# Redesigning a minibinder against a thiamine-binding protein domain

The target is a thiamine-binding protein domain-containing protein from Chitinophagaceae.

Target sequence: MNHPYIVSAAIQLVPILPGNRHPYQWIDEVIEIIKAEGFRCVVGPFSTSFDADYKSVMNLIDKINQYLLSGSCPEWLLNVQIQVRSGADITSSEKTDKHQ

Starting binder sequence: SERDRQEYIRFLTDVLAQWQQNVRELRAMIRASGSGKTKKALRQAVANYLGGIATIKRALREAS

Here is the predicted structure of the unmutated complex.
């Protein structure tokens, strides 16, 4: 699929852990992985949102899952929302101009 | 540790409340009308959230 425009994405990680293991070790690192891409991003209480081209979003999802697999996270839910405008860019600032 | 367990329970409880609210909002959107194609997509989103909610409830039972 070829979509050369910016999309608006949000990612939420929910680790499913046996025993009393701490979820924030993976959550905090996933946030850092997203931030390291250099996109315009906002870290919220439940998700991290960012604006990027379509292929970069797909690559980032893969990076996050590879990190979790390599770190032996036992189980997780990865909730991803992508908003796309056919034929044009869409960004988080168009939806919430007073934030950032 | 007990502190870690309580923090995880709080984390899952907060996510559960969020995802249950998202389901309520999606169901309201289904009721508000739209095309049959739109309703079908929204129903799939609800189904996905209910699956995740069930997983989170299982994790809460195991942590409790």
């Amino acid at each position: 699929m070829n979509h050369p425009y910016i999309v608006s994405a949000a990612i939420q990680l929910v680790p499913i852990l046996p025993g009393n293991r701490h979820p924030y070790q993976w959550i905090d690192e996933v946030i850092e992985i997203i931030k390291a891409e250099g996109f315009r991003c906002v870290v919220g209480p439940f998700s991290t949102s960012f604006d990027a081209d379509y292929k970069s979003v797909m690559n980032l999802i893969d990076k996050i899952n590879q990190y979790l697999l390599s770190g032996s996270c036992p189980e997780w839910l990865l909730n991803v929302q992508i908003q796309v405008r056919s034929g044009a860019d869409i960004t988080s600032s168009e939806k919430t101009d007073k934030h950032q | 540790s007990e502190r870690d367990r309580q923090e995880y329970i709080r984390f899952l409880t907060d996510v559960l409340a969020q995802w249950q609210q998202n389901v309520r909002e999606l169901r309201a959107m289904i009721r508000a009308s739209g095309s049959g194609k739109t309703k079908k997509a929204l129903r799939q989103a609800v189904a996905n959230y209910l699956g995740g909610i069930a997983t989170i409830k299982r994790a809460l039972r195991e942590a409790s």

All structures and binding effects described here are computed, and none has been measured.

## The contacts along the target's strands

What does E7L/Y49P/I56M do to the starting binder? Its Glu7 hydrogen-bonds to target His22, while on its second helix Tyr49 hydrogen-bonds to target Asn79 and Ile56 rests against target Leu77.

Result: The mutant ranks worse, so the starting binder remains the parent sequence. Met56 reaches target Val14 as well as Leu77, but Leu7 only grazes target His22 and Pro49 makes no lasting contact. Lost hydrogen bonds and a helix-distorting proline probably outweigh the added packing.

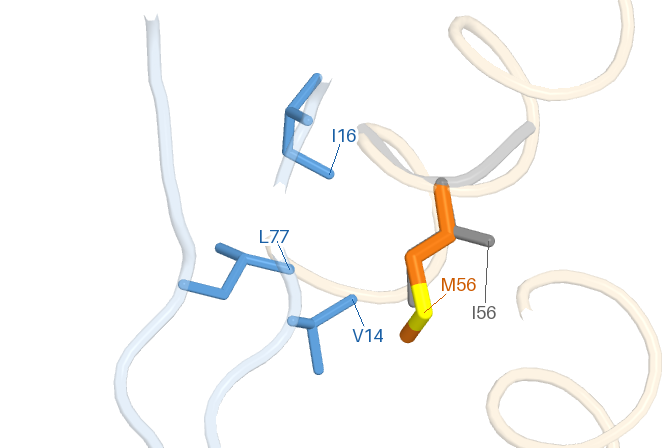
I56M beside target Val14, Ile16 and Leu77, with the old side chain gray, the new one orange and target residues blue. Dashes in these pictures mark polar contacts in a single prediction; some don't hold up in repeat predictions, and the text doesn't count them.

How does L12T/D14W/W19F fare? On the binder's first helix, Leu12 skims target Val14 and Pro15, and Asp14 brushes target Phe46. Binder Trp19 lies across target Gln12, Leu77 and Asn79, hydrogen-bonding to Gln12.

Result: It ranks far worse and cannot be placed reliably on the target. Phenylalanine lacks tryptophan's hydrogen-bonding ring nitrogen, which may matter, although either companion swap could also be responsible.

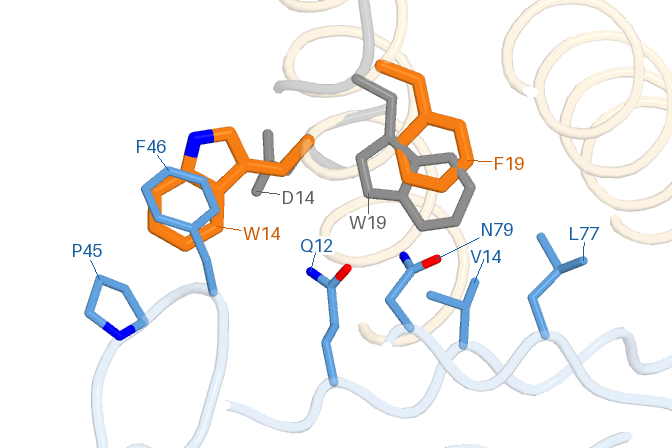
W19F and D14W near target Gln12, Phe46, Leu77 and Asn79.

What follows from S1L/L12Y/Y49R? The binder's terminal Ser1 grazes target Asn20, its Leu12 lightly meets target Val14 and Pro15, and its Tyr49 hydrogen-bonds to target Asn79.

Result: These swaps are expected to hurt greatly. Tyr12 packs against target Val14 and Pro15 and hydrogen-bonds to the Pro15 backbone, but binder Tyr8 loses its own bond there. Arg49 hardly reaches target Asn79. The new contacts may simply come at the expense of more useful ones.

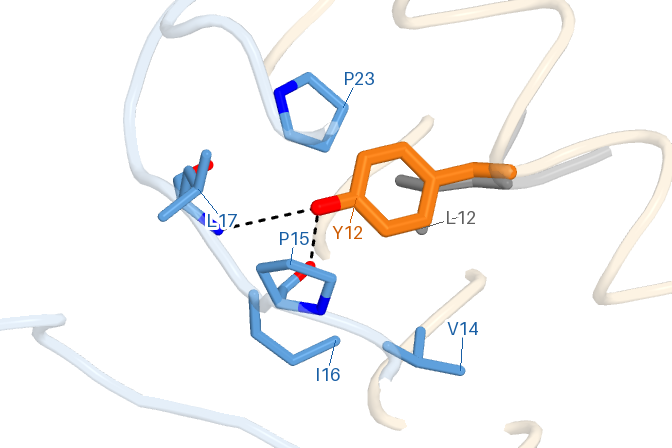
L12Y with target Val14, Pro15, Ile16, Leu17 and Pro23.

Where does F11V/V15Q rank? Binder Phe11 nestles among target Val14, Pro15, Pro23, Tyr24 and Ile27, where a strand meets a helix. One turn along, binder Val15 also covers target Val14.

Result: The mutant ranks far worse, with no dependable bound arrangement. Valine is probably too short to fill this hydrophobic pocket, and glutamine brings a polar group to a nonpolar contact. Their effects cannot be separated.

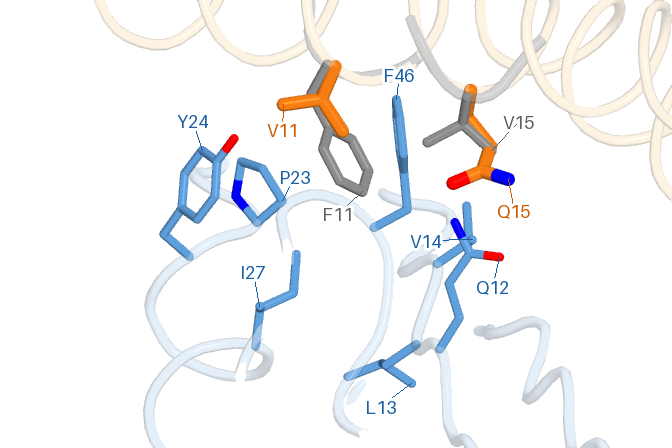
F11V and V15Q laid onto the parent's pose, near target Val14, Pro23, Tyr24 and Ile27.

## The rim and the aromatic contacts

Does Q6R/L60I change the prediction? Neither Gln6 on the binder's first helix nor Leu60 on its second keeps contact with the target.

Result: The pair is expected to help, and this mutant becomes the parent sequence. Neither new residue engages the target. Binder Asp4 now packs against and hydrogen-bonds to target His22, while binder Glu7 gives up its bond there and binder Arg5 leaves target Asn20. Any benefit appears indirect.

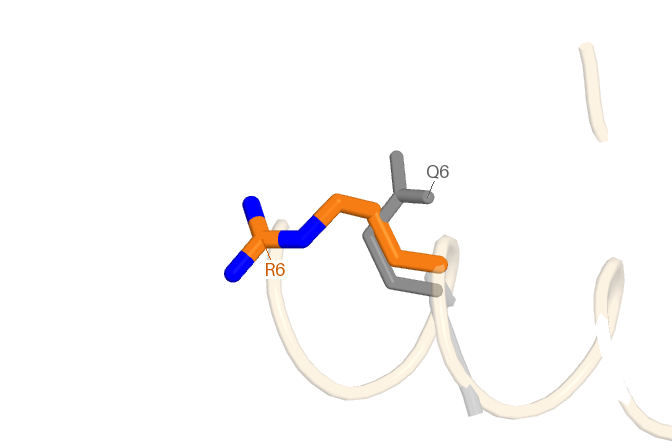
Q6R, with no target residue near enough to draw.

What is the effect of D4E/F11T/A59L? In the binder, Asp4 holds target His22, Phe11 fills the pocket beside target Pro23, and Ala59 sits against target Ile16.

Result: This combination ranks far worse than the new parent sequence, and its position on the target is uncertain. Small, polar threonine seems a poor substitute for a phenyl ring, though the other swaps may contribute.

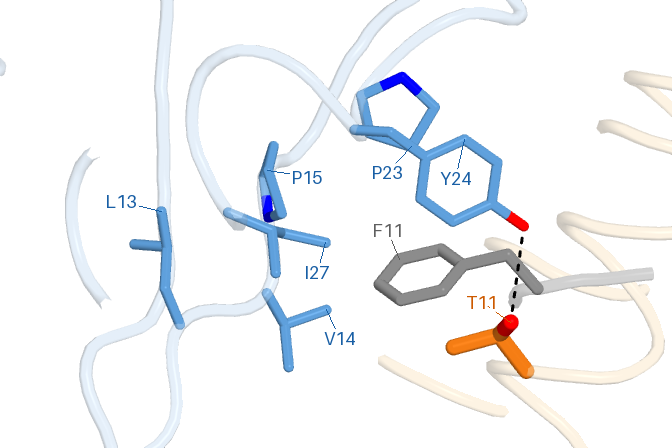
F11T among target Val14, Pro15, Pro23, Tyr24 and Ile27.

How does the binder respond to F11N/R58Y? Its Phe11 occupies the hydrophobic pocket, and its Arg58, on the second helix, forms a salt bridge with Glu75 in a target loop.

Result: The swaps are expected to hurt severely, and no trustworthy complex emerges. Asparagine offers little nonpolar surface and tyrosine has no positive charge, so both helices plausibly lose a hold.

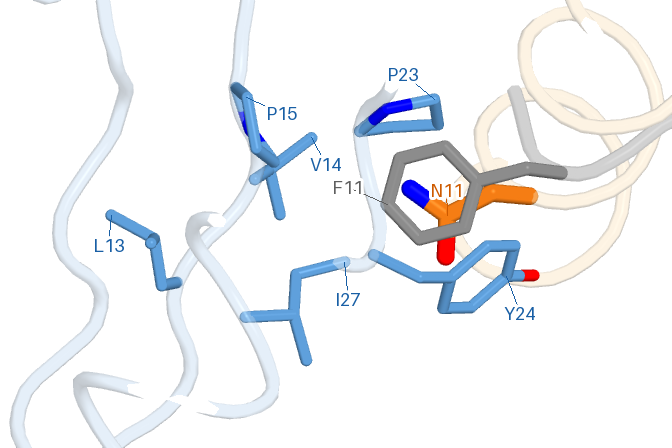
F11N facing target Val14, Pro15, Pro23, Tyr24 and Ile27.

What happens with W19H/Q20R? Binder Trp19 hydrogen-bonds to target Gln12 and covers Gln12, Leu77 and Asn79, whereas neighboring Gln20 has no regular partner on the target.

Result: The mutant ranks far worse. His19 hydrogen-bonds to target Asn79 but loses the packing and the Gln12 bond, and Arg20 stays unengaged. The smaller ring likely covers too little of the target's strands.

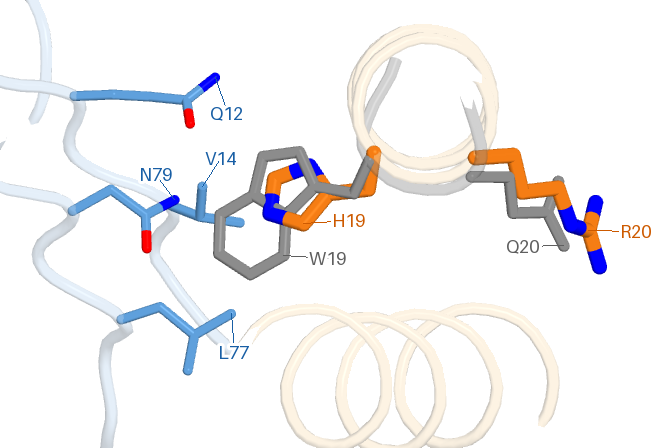
W19H and Q20R with target Gln12, Val14, Leu77 and Asn79.

Is F11K/Y49H expected to help or hurt? Binder Phe11 lies in the pocket lined by target Tyr24 and Ile27, while in this parent sequence Tyr49 only brushes target Asn79.

Result: It is expected to hurt a great deal, leaving the binding mode unresolved. Burying a charged lysine among nonpolar groups is costly, which makes F11K the likelier cause.

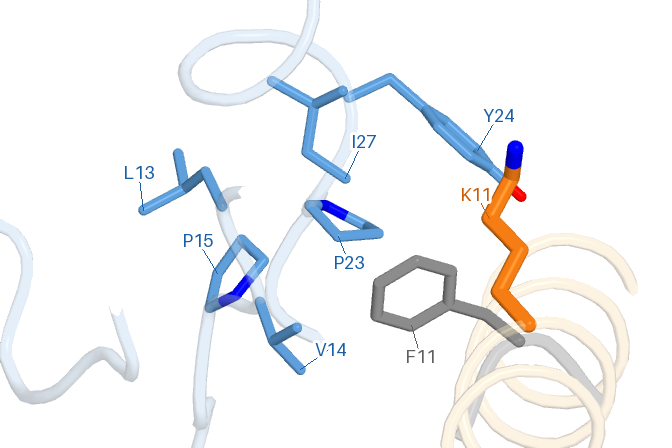
F11K next to target Val14, Pro15, Pro23, Tyr24 and Ile27.

## The target's loops and the binder's flanks

How does E7K/Y8R/R58Y compare with the parent sequence? Binder Glu7 now has no persistent contact. Binder Tyr8 hydrogen-bonds to the backbone of target Pro15 and Leu17 and leans on Leu17 and Pro23, while binder Arg58 pairs with target Glu75.

Result: It ranks far worse and finds no convincing placement. Flexible arginine probably cannot reproduce tyrosine's combination of ring packing and precise backbone bonding, and removing the salt bridge may add to the cost.

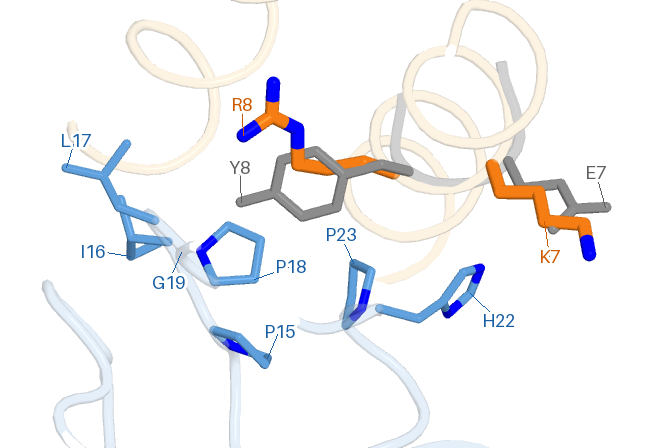
Y8R and E7K near target Pro15, Leu17, His22 and Pro23.

What comes of K40R/A45Q/K57E? Lys40, Ala45 and Lys57 all lie on the binder's second helix, and none consistently touches the target.

Result: The mutant ranks better and takes over as the parent sequence. The new side chains also stay off the target, but binder Ile56 gains packing against target Val14. A subtle shift of the helix could explain this, though no single swap can be credited.

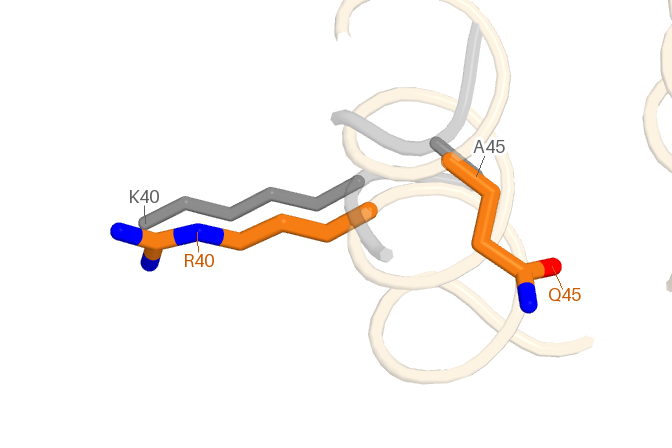
A45Q and K40R, with no target residue within drawing range.

What does S1Q/Y8V do? Ser1, at the binder's tip, has no stable target partner, while binder Tyr8 engages the backbone of target Pro15 and Leu17 and rests on Leu17 and Pro23.

Result: The pair ranks far worse, and the model cannot settle how it binds. Valine has neither tyrosine's reach nor its hydroxyl, so the loss of Tyr8 is the more plausible explanation.

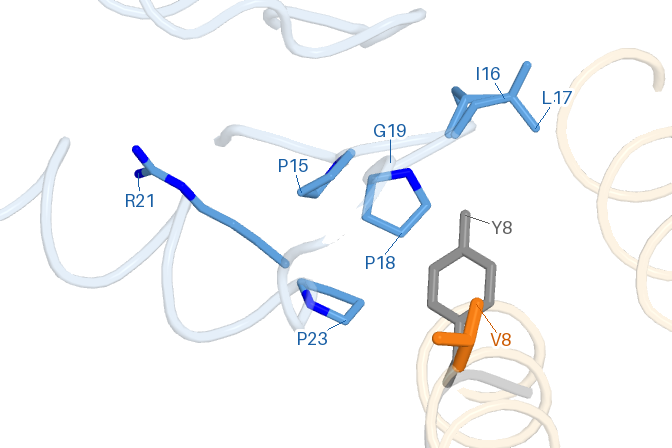
Y8V beside target Pro15, Leu17, Arg21 and Pro23.

## The binding face of both helices

Where does D4E/W19H/T55I stand? Binder Asp4 bonds to target His22, and binder Thr55 meets target Ile16 and Leu77. Binder Trp19 hydrogen-bonds to target Gln12 and here spans Gln12, Val14, Leu77 and Asn79.

Result: This mutant ranks far worse. Glu4 and Ile55 preserve their predecessors' contacts, but His19 again offers only a hydrogen bond to target Asn79. Binder Tyr49 loses its bond to that residue, and binder Ile56 leaves target Val14. Together with the earlier histidine mutant, this suggests that tryptophan's broad ring matters.

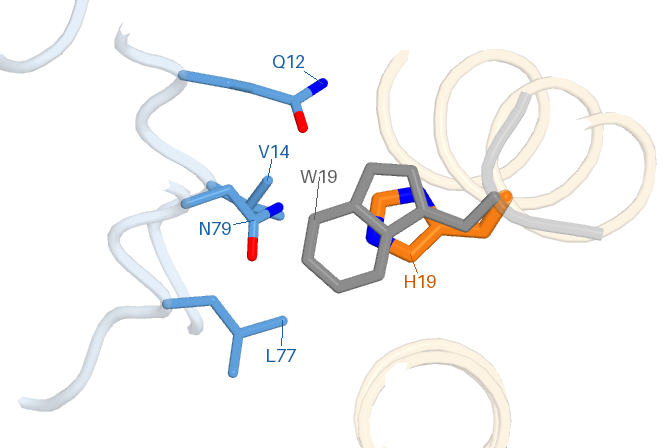
W19H opposite target Gln12, Val14, Leu77 and Asn79.

What is predicted for R5V/D14N/R58V? In the binder, Arg5 has no lasting target contact, Asp14 skims target Phe46, and Arg58 bridges to target Glu75.

Result: The swaps are expected to hurt badly, with no reliable docking arrangement. Losing the salt bridge is one likely cause. Valine also favors helices less than arginine does, so the binder's fold may suffer.

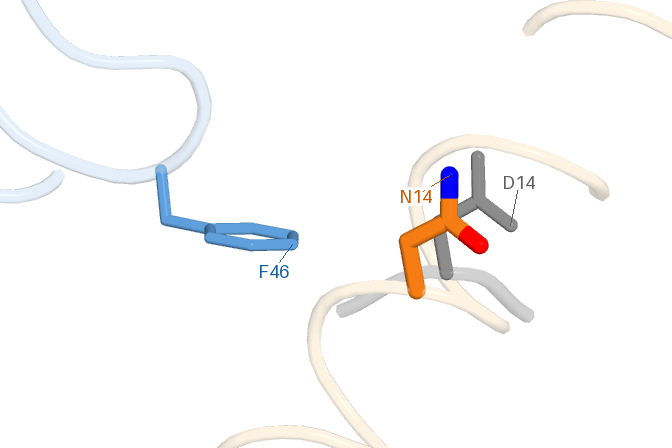
D14N alongside target Phe46.

How does D4G/A59K/A63V fare? Binder Asp4 packs and hydrogen-bonds with target His22, binder Ala59 touches target Ile16, and binder Ala63 has no steady partner.

Result: It ranks far worse. Lys59 keeps target Ile16 and adds a bond to the Leu17 backbone, and Val63 meets target Gly19. However, Gly4 loses target His22 and merely grazes Asn20 and Arg21. The binder's Arg58 salt bridge also disappears, as does Ile56 packing on target Val14. These losses, and perhaps glycine's flexibility, seem to outweigh the gains.

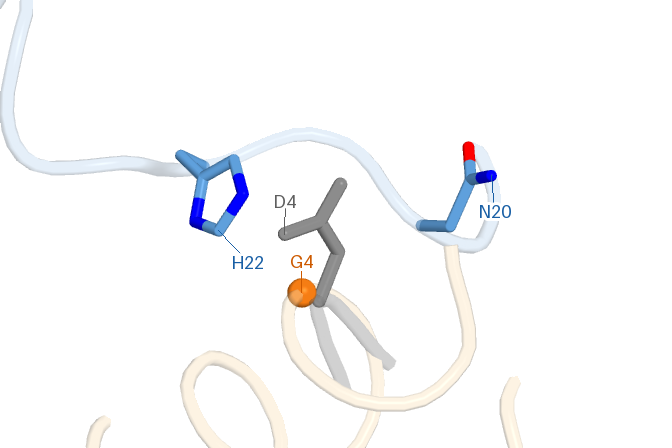
D4G near target Asn20 and His22.

What changes with F11W/R58K/A59Q? Binder Phe11 contacts target Val14, Pro15, Pro23, Tyr24 and Ile27, while binder Arg58 and Ala59 meet target Glu75 and Ile16, respectively.

Result: The combination is expected to hurt considerably. Trp11 gains target Phe46 but loses Pro23 and Tyr24, and Lys58 makes no stable salt bridge. Gln59 adds a backbone bond to target Leu17, against which binder Tyr8 no longer packs. Keeping an aromatic ring and a positive charge is apparently insufficient, perhaps because shape and reach also count.

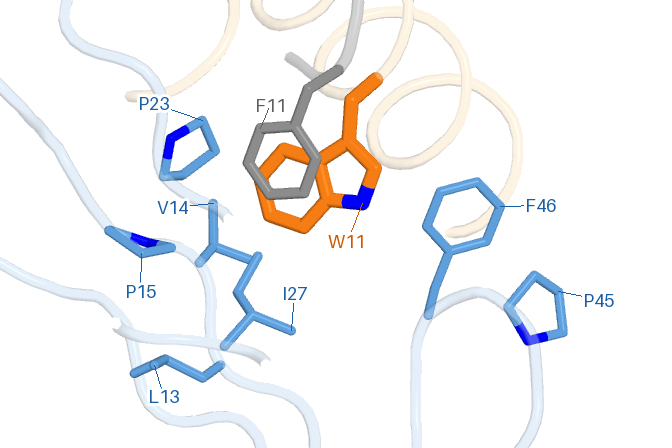
F11W among target Val14, Pro15, Pro23, Ile27 and Phe46.

Does Q18L/T55A/R58L rank better or worse? Binder Gln18 hydrogen-bonds to target Gln12 and lies against Phe46. Binder Thr55 covers target Ile16 and Leu77, and binder Arg58 pairs with target Glu75.

Result: It ranks far worse, and its bound position is unclear. The leucines cannot supply the hydrogen bond or salt bridge, and alanine offers less packing surface. Any of these losses could contribute.

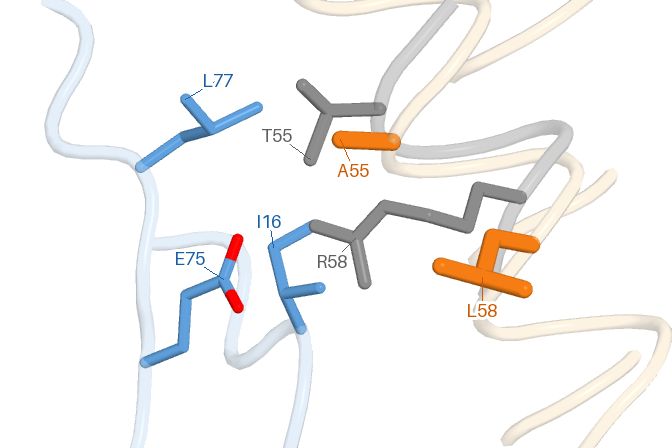
T55A and R58L with target Ile16, Glu75 and Leu77.

What is the outcome of N22K/Q44A/N48G? Asn22 sits on the binder's first helix and Gln44 and Asn48 on its second, all without sustained target contact.

Result: These swaps are expected to help, and they are carried forward. None of the new residues holds onto the target, so the contacts do not explain the improvement.

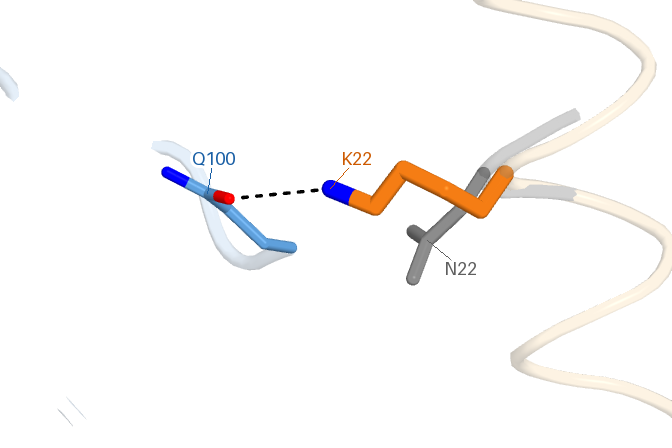
N22K with target Gln100.

## The whole interface

The best design combines Q6R/L60I, K40R/A45Q/K57E and N22K/Q44A/N48G. It ranks far better than the starting binder, and its interface is predicted with confidence.

Final binder sequence: SERDRREYIRFLTDVLAQWQQKVRELRAMIRASGSGKTKRALRAQVAGYLGGIATIERAIREAS

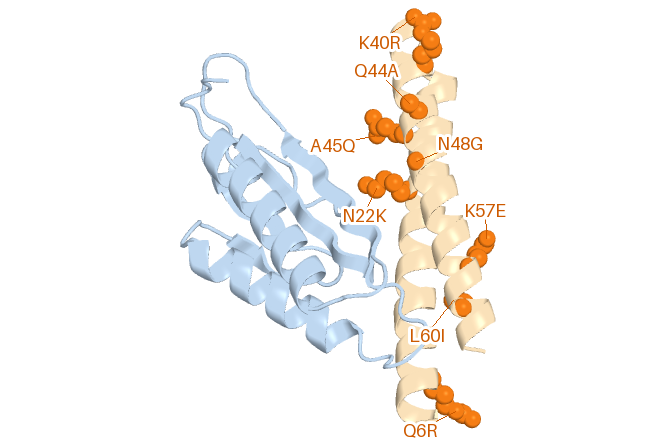
The final complex, with the target pale blue, the binder pale orange and side chains that differ from the start as orange spheres.

The predictions favor a row of aromatic side chains on the binder's first helix. Tyr8 supplies a ring and a hydroxyl for the target backbone at Pro15 and Leu17. Phe11 fits the hydrophobic pocket formed by target Val14, Pro15, Pro23, Tyr24 and Ile27. Trp19 spreads over the target's strands and hydrogen-bonds to target Gln12. Around them, an acidic Asp4 meets target His22, a nonpolar Val15 covers target Val14, and Gln18 contacts target Gln12 and Phe46.

On the binder's second helix, the favored design keeps Thr55, Ile56 and a small Ala59 against the patch of target Val14, Ile16 and Leu77. Tyr49 hydrogen-bonds to target Asn79, and Arg58 reaches target Glu75.

Every mutant combines swaps, so preferences at individual positions remain inferences. Still, the predictions argue against smaller, polar, charged or bulkier replacements for binder Phe11, against replacing Tyr8, Trp19 or Arg58, and against proline within the second helix. New contacts that displace existing ones do not pay here. All the retained swaps lie at positions without steady target contact, so the predictions favor preserving the binding face and varying the residues around it.